Engineer: The target is 8-oxo-dGTP diphosphatase from Rubritalea: MPTDSRMSAEISSEARIMEVVCAVLFDQQGKVLVCQRPEGKMLAGKWEFPGGKVDAGESFEEALHREMHEELDCEVLIRRKLSPVLHAYESLTIRLHPFVCSLGEDLPRALEHAAISWVESSELNNLDLACADREIANELLLSS

The starting binder is a nanobody: EVQLVESGGGLVQAGGSLRLSCVASGIDLSDTDLAWYRQPPGNERDWVATIMDESLNYADSVKGRFTVSRDNAKNTLYLQMNSLEPEDTATYYCWDFVYLIWGQGTLVTVSS

Backbone model:
């Protein structure tokens, strides 16, 4: 559900867009990290690329590094920003900003997710991904 | 525009060797991370080897037989394949992790 209101020239019925960042994080074997959403959250049990909401006053890169530390206890090297994905859920629209990343020295640990997994990009079709994350996965597969 | 073009594939007898090349244009190989993949006939693409920064990593099935190298002056990634086996028959692709692009592939056929 929307948690904020938008105060532009429009009517009060407008949905709010939430800015979210995520990492398309490759390991040294070319596998990509996916994380399973925990119980008690929206889309529980679905898989996603790790990330989260951008806080007030943060850049997208700052948010990404903060989320990687908070969720996975790891550092990443940001290599490139991908085109954002806009996805409307029933009561909430998100704008997902994906970043291609390579893994630093520390291995990720599941601090908040139900599970984490390193998968081949080709295996992304077999995962129950959240809708916005599916669009990113499709771009990875179409590049093949 | 960014392009990767593989070459060097062909027919080789088991036990033989081939060297594949992946020439990049529109990017400097020193500024990116690269991999070799292969797609056996009727199967999905499999990871073969990765070069990230200065780290080299190989799939277990090719360790000790395949060697990746990079010549930044020629903007070329190489895959030296030795002791080839029929199971190595595949179309070989290079992949760029930063720009998310594939080459068009080069076919390697290893006869028994």
């Amino acid at each position: 559900m929307p948690t904020d209101s938008r105060m532009s020239a429009e009517i009060s019925s407008e949905a709010r867009i939430m800015e979210v960042v995520c990492a398309v994080l490759f390991d040294q074997q070319g596998k990509v990290l996916v994380c399973q959403r925990p119980e008690g959250k929206m889309l529980a049990g679905k898989w996603e690329f790790p990330g989260g909401k951008v806080d007030a006053g943060e850049s997208f890169e700052e948010a990404l590094h903060r989320e990687m530390h908070e969720e996975l206890d790891c550092e990443v090297l940001i290599r490139r920003k991908l085109s954002p994905v806009l996805h409307a859920y029933e009561s909430l629209t998100i704008r997902l900003h994906p970043f291609v990343c390579s893994l630093g020295e520390d291995l990720p640990r599941a601090l908040e997710h139900a599970a984490i997994s390193w998968v081949e990009s080709s295996e992304l079709n077999n995962l129950d991904l959240a809708c916005a994350d599916r669009e990113i996965a499709n771009e990875l597969l179409l590049s093949s | 525009e960014v392009q990767l073009v593989e070459s060097g594939g062909g027919l080789v007898q088991a036990g033989g060797s081939l060297r594949l090349s992946c020439v990049a244009s529109g990017i400097d190989l020193s500024d990116t991370d690269l991999a070799w993949y292969r797609q056996p006939p009727g199967n999905e693409r499999d990871w073969v080897a990765t070069i990230m920064d200065e780290s080299l990593n190989y799939a277990d099935s090719v360790k000790g037989r395949f060697t990746v190298s990079r010549d930044n002056a020629k903007n070329t990634l190489y895959l030296q394949m030795n002791s080839l086996e029929p199971e190595d028959t595949a179309t070989y692709y290079c992949w760029d992790f930063v720009y998310l692009i594939w080459g068009q592939g080069t076919l390697v056929t290893v006869s028994s």

How does it sit, numbering each chain sequentially rather than by an antibody scheme?

Analyst: Every structure here is a computed model, and every outcome is predicted from those models, not measured. In CDR1, Asp33 forms a salt bridge with target Arg79. In CDR2, Thr50, Met52 and Asn57 gather around the target's loop residue Gln28. CDR3 lies across strands bearing target Phe26, Arg80 and Leu82, while framework Tyr37 and Trp47 hydrogen-bond to the target's loop backbone.

Engineer: What do Thr32→Ala and Asn57→Thr do?

Analyst: Predicted affinity holds steady, so the start remains the running best. Either residue at 32 only grazes target Arg79. Thr57 still rests against target Gln28, now hydrogen-bonding to its backbone.

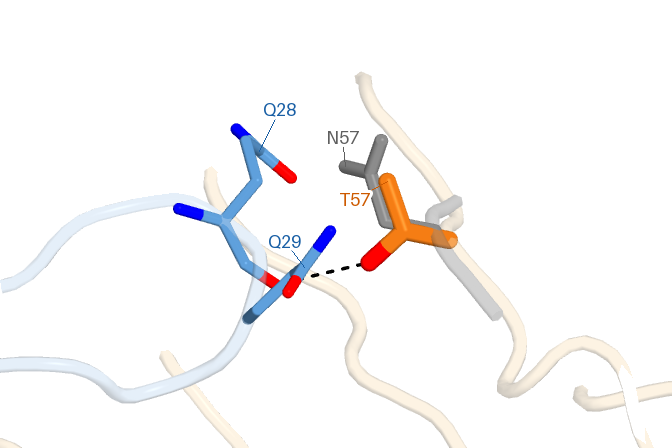
Asn57→Thr beside target Gln28 and Gln29, with the old side chain gray, the new one orange and target residues blue. Here and below, any dashes link polar atoms that lie close in one sampled model; a bond that most other predictions lack is treated as absent in the text.

Engineer: And Leu100→Ser?

Analyst: Predicted affinity falls. Leucine nestles among target Phe26, Leu82, Val100 and Leu140, with a backbone hydrogen bond to Ser143. The serine design cannot be placed reliably, but a small polar group probably covers this hydrophobic patch poorly.

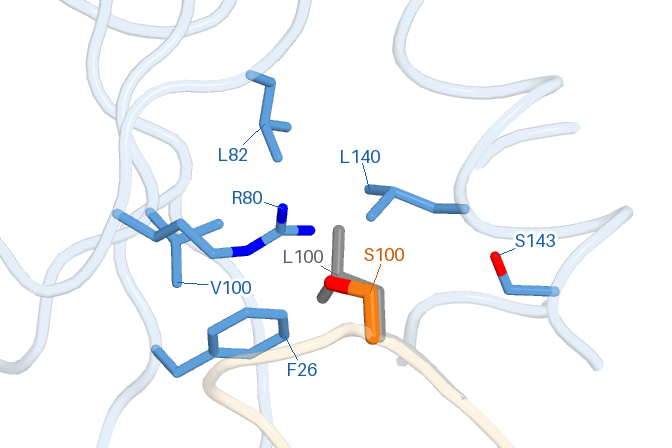
Leu100→Ser overlaid on the earlier pose, near target Phe26, Leu82, Val100 and Leu140.

Engineer: What about Thr50→Pro?

Analyst: Predicted affinity falls sharply. Threonine lies against target Gln28, whereas the proline design's placement is uncertain. Proline restricts the backbone and lacks an amide hydrogen, so it may distort CDR2.

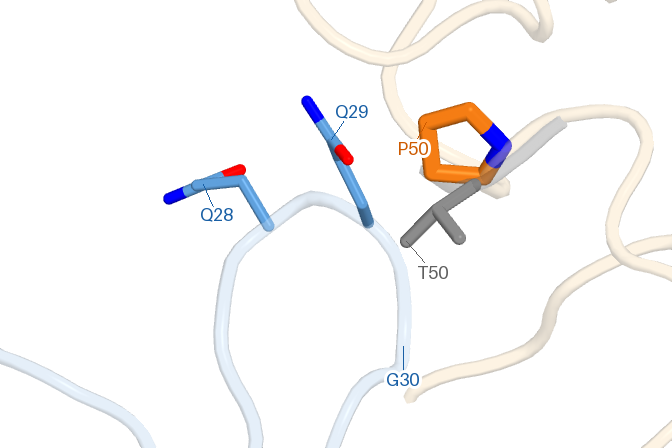
Thr50→Pro overlaid on the earlier pose, beside target Gln28, Gln29 and Gly30.

Engineer: How does Phe97→Met fare?

Analyst: Predicted affinity rises, making this the running best. Phenylalanine touches target Phe26 and Gly30. Methionine keeps only Phe26, but binder Trp95 now reaches that ring too. A flexible chain may let CDR3 settle more closely around it.

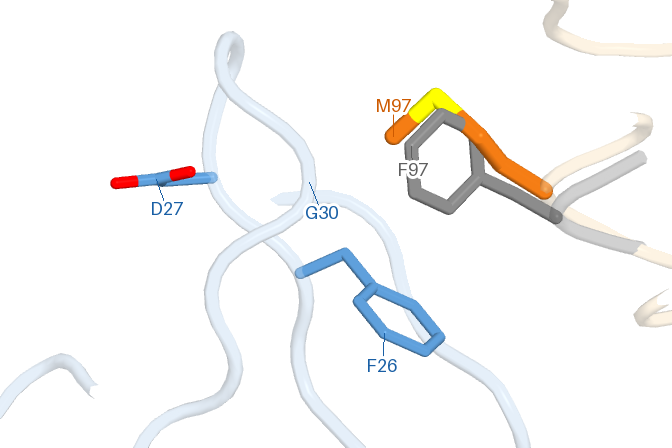
Phe97→Met near target Phe26, Asp27 and Gly30.

Engineer: And Asn57→Phe?

Analyst: Predicted affinity rises sharply, and the substitution is kept. The hydrogen bond to target Gln28 goes, but the ring lies against that residue, perhaps offering it a broader surface. Binder Met52 loses target Asp27, and binder Leu100 loses target Leu140, so the contacts alone don't explain so large a gain.

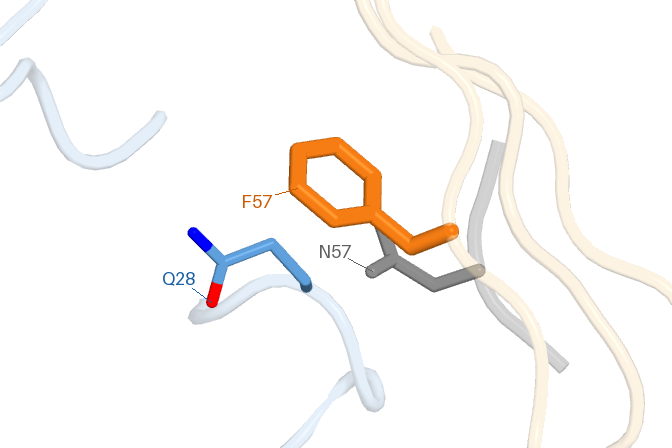
Asn57→Phe beside target Gln28.

Engineer: What happens with Met52→Gln and Phe57→Gln?

Analyst: There is a large fall in predicted affinity. Both glutamines hydrogen-bond to target Gln28, and Gln52 also bonds to target Ser102. Those bonds may not repay the cost of shedding water and replacing nonpolar packing against Gln28, though neither substitution can be blamed alone.

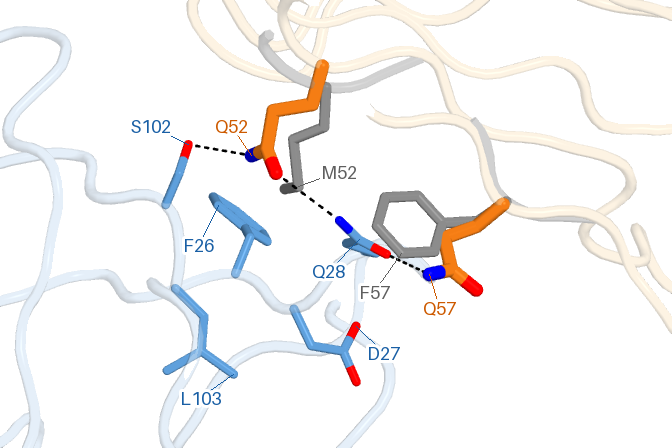
Met52→Gln and Phe57→Gln near target Gln28 and Ser102.

Engineer: And Asp33→Tyr?

Analyst: Predicted affinity falls steeply. Aspartate has a salt bridge to target Arg79 and a hydrogen bond to Ser102. Tyrosine presses against both and hydrogen-bonds to the arginine, while binder Asp53 takes over the salt bridge. The ring may be too bulky here.

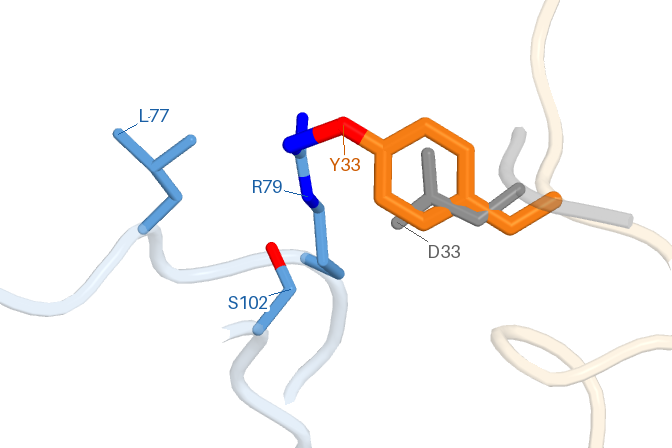
Asp33→Tyr near target Leu77, Arg79 and Ser102.

Engineer: What about Ser55→Lys with Tyr99→Trp?

Analyst: The pair raises predicted affinity and joins the running best. Serine has no stable partner, whereas Lys55 forms a salt bridge with target Glu105. Trp99 lies against target Arg80 as tyrosine does, with a larger aromatic face. Either could account for the gain.

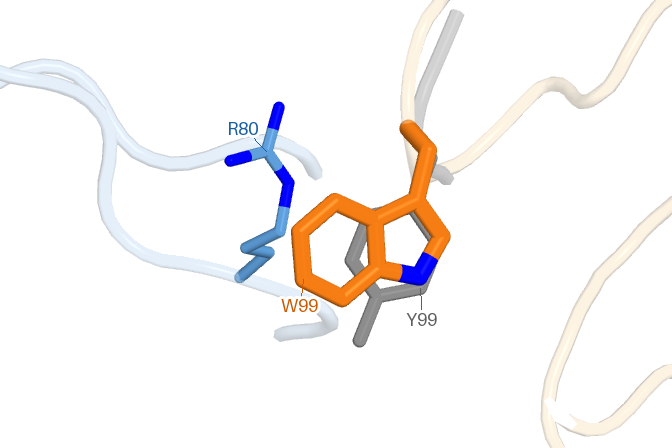
Tyr99→Trp beside target Arg80.

Engineer: And Phe57→Ser with Leu100→Pro?

Analyst: Predicted affinity falls a long way. The side chains that meet target Gln28 and Phe26 are both replaced, and no dependable pose emerges. Lost packing and backbone strain from proline are plausible causes.

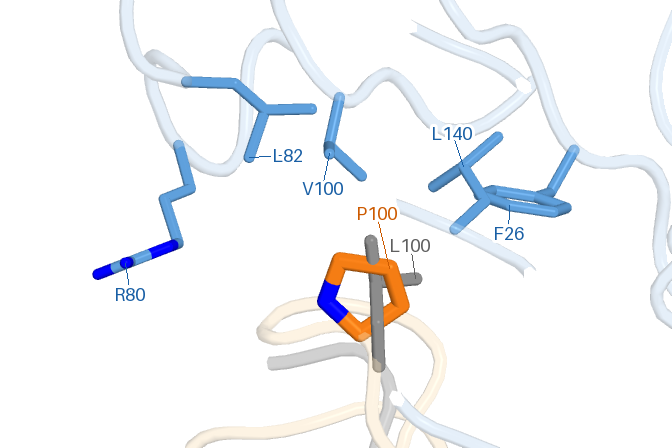
Leu100→Pro near target Phe26, Leu82, Val100 and Leu140.

Engineer: How do Thr32→Ser and Asp33→Val fare?

Analyst: Predicted affinity rises, and both carry forward. Position 32 loses its faint touch on target Arg79. Val33 rests against that arginine, whose salt bridge passes to binder Asp53 as binder Asp31 loses its backbone bond to it. Binder Met97 and Leu100 gain packing on target Phe26 and Val100, respectively. The Asp53 bridge also appears with Tyr33, so it seems insufficient alone. Valine's compactness may matter, though Ser32 could contribute.

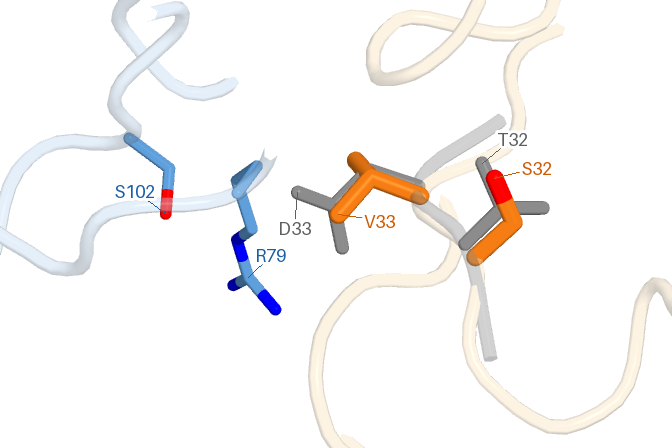
Asp33→Val and Thr32→Ser near target Arg79 and Ser102.

Engineer: And Ile101→Met?

Analyst: Predicted affinity is essentially unchanged, so isoleucine stays. It only brushes target Ser143, and methionine finds no lasting contact, suggesting a peripheral position.

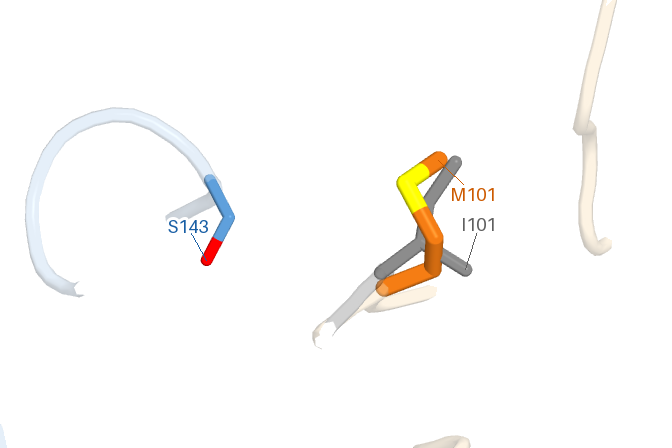
Ile101→Met beside target Ser143.

Engineer: What does Val98→Trp do?

Analyst: It lowers predicted affinity greatly. Valine sits against target Arg79 and Arg80, with a backbone hydrogen bond to the latter. Tryptophan retains only the Arg79 contact, as though its bulk pushes CDR3 off the strand.

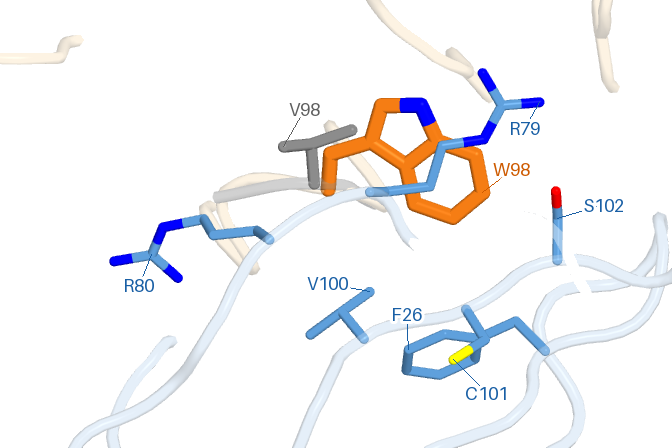
Val98→Trp near target Phe26, Arg79 and Arg80.

Engineer: And Leu100→Gly?

Analyst: Predicted affinity falls. The backbone bond to target Ser143 survives, but packing against target Phe26, Leu82, Val100 and Leu140 disappears. That points to the value of the leucine side chain itself.

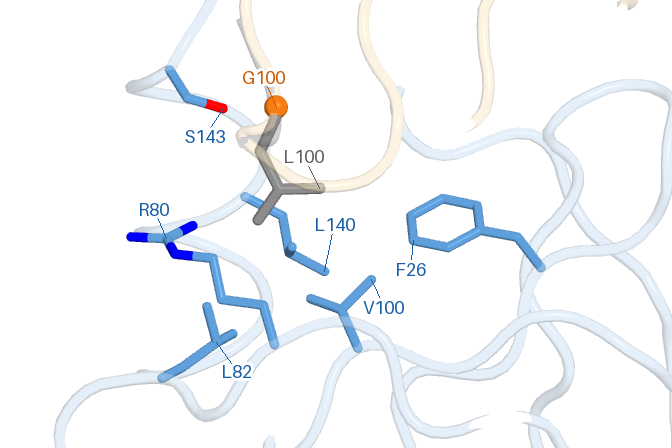
Leu100→Gly near target Phe26, Leu82, Val100, Leu140 and Ser143.

Engineer: What about Val33→Gly with Met97→Phe?

Analyst: Together they bring a steep fall in predicted affinity. Glycine gives up target Arg79, and position 97 shifts from target Phe26 to Gln28 and Gly30. Binder Met52 also loses target Gln28. This fits the earlier preference for methionine, but the effects cannot be separated.

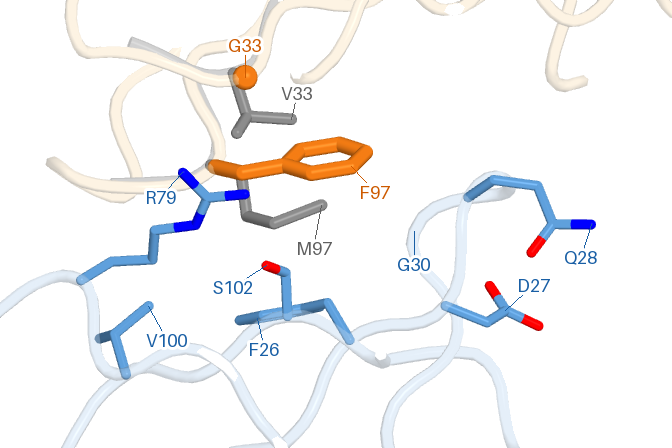
Met97→Phe and Val33→Gly near target Phe26, Gln28, Gly30 and Arg79.

Engineer: And Leu29→Ile with Met97→Leu?

Analyst: This design's predicted affinity falls. Neither residue at binder position 29 steadily engages the target. Leu97 still meets target Phe26, but binder Leu100 loses target Val100. Branching at 97 may disturb nearby packing, or Ile29 may act indirectly.

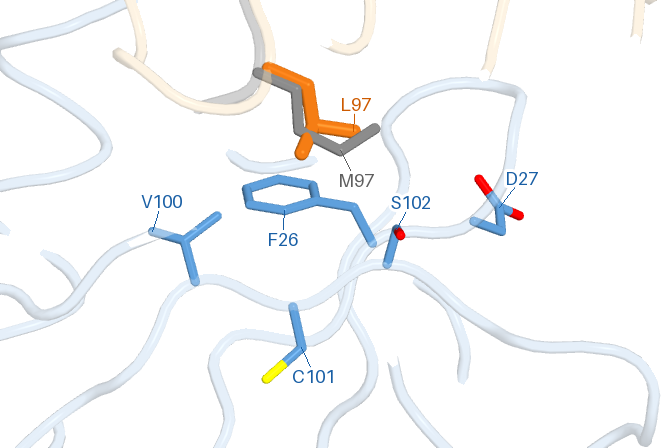
Met97→Leu near target Phe26, Val100 and Ser102.

Engineer: How about Trp95→Leu and Trp99→His?

Analyst: Again, predicted affinity falls. Position 95 lets go of target Phe26 and Gly30, and His99 scarcely reaches target Arg80. Binder Met97 picks up Gly30, but binder Met52 loses target Gln28 and Ser102, and binder Leu100 loses target Val100. The smaller side chains together seem to loosen the wider interface.

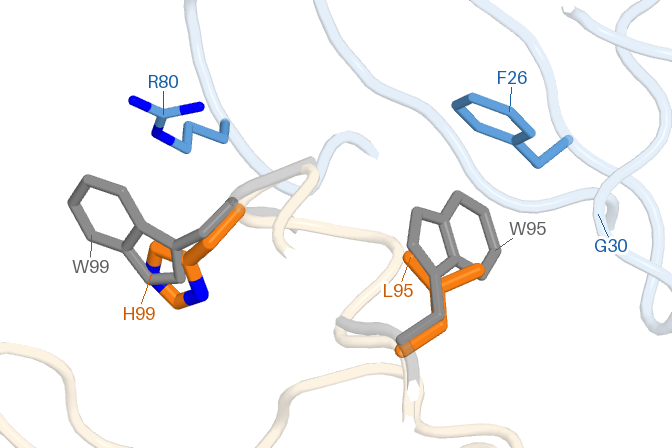
Trp95→Leu and Trp99→His near target Phe26, Gly30 and Arg80.

Engineer: And Leu100→Ser with Ile101→Thr?

Analyst: Predicted affinity falls here too. Ser100 only skims target Phe26 and Leu140 and lacks leucine's backbone bond to Ser143. The light touch at 101 moves from target Ser143 to Ser144. Binder Trp102 loses Ser144, while binder Met97 gains target Ser102. Serine is the likelier cause, since it also lowers predicted affinity alone.

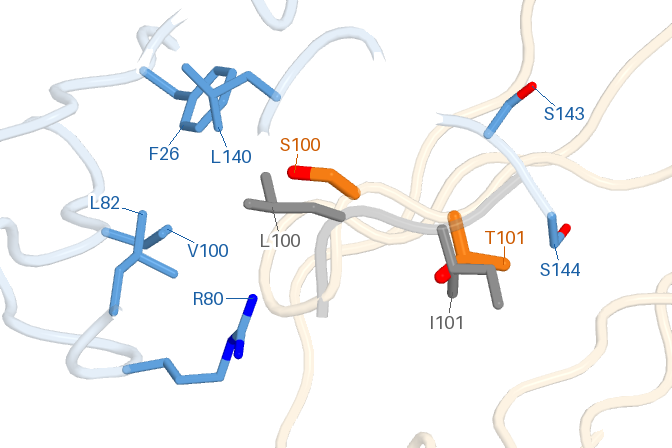
Leu100→Ser and Ile101→Thr near target Phe26, Leu140, Ser143 and Ser144.

Engineer: Which design is best overall?

Analyst: The one carrying Thr32→Ser, Asp33→Val, Ser55→Lys, Asn57→Phe, Phe97→Met and Tyr99→Trp. Its predicted affinity is far above the start's, and its interface is modelled with confidence. Its sequence is: EVQLVESGGGLVQAGGSLRLSCVASGIDLSDSVLAWYRQPPGNERDWVATIMDEKLFYADSVKGRFTVSRDNAKNTLYLQMNSLEPEDTATYYCWDMVWLIWGQGTLVTVSS

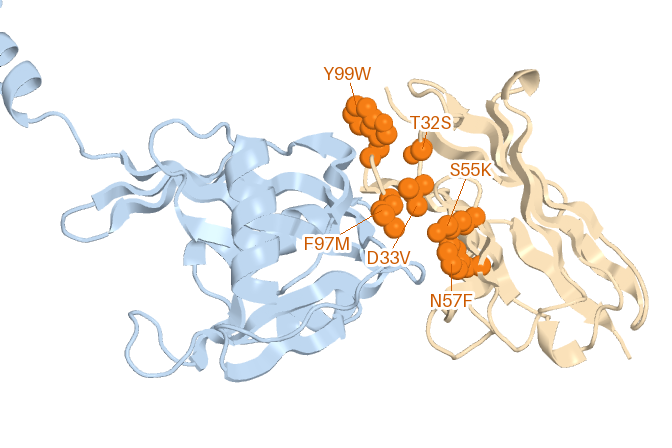
The final complex, with the target pale blue, the binder pale orange and side chains that differ from the start as orange spheres.

Engineer: What does this target want from a binder?

Analyst: The predictions favor hydrophobic cover around target Phe26, supplied by binder Trp95, flexible Met97 and Leu100. Around target Gln28, they favor an aromatic ring at binder position 57, alongside Thr50 and Met52.

At target Arg79 and Arg80, they favor compact valines at binder positions 33 and 98, a broad ring at 99, and Asp53 to pair with Arg79's charge. Val33 and Trp99 each arrive with another substitution, so their individual worth is less certain. So is that of Lys55, whose salt bridge is absent from the final model.

The predictions argue against bulky rings at binder positions 33 and 98, proline at 50, small residues at 100, and trading the nonpolar pair at 52 and 57 for glutamines, even when that adds hydrogen bonds.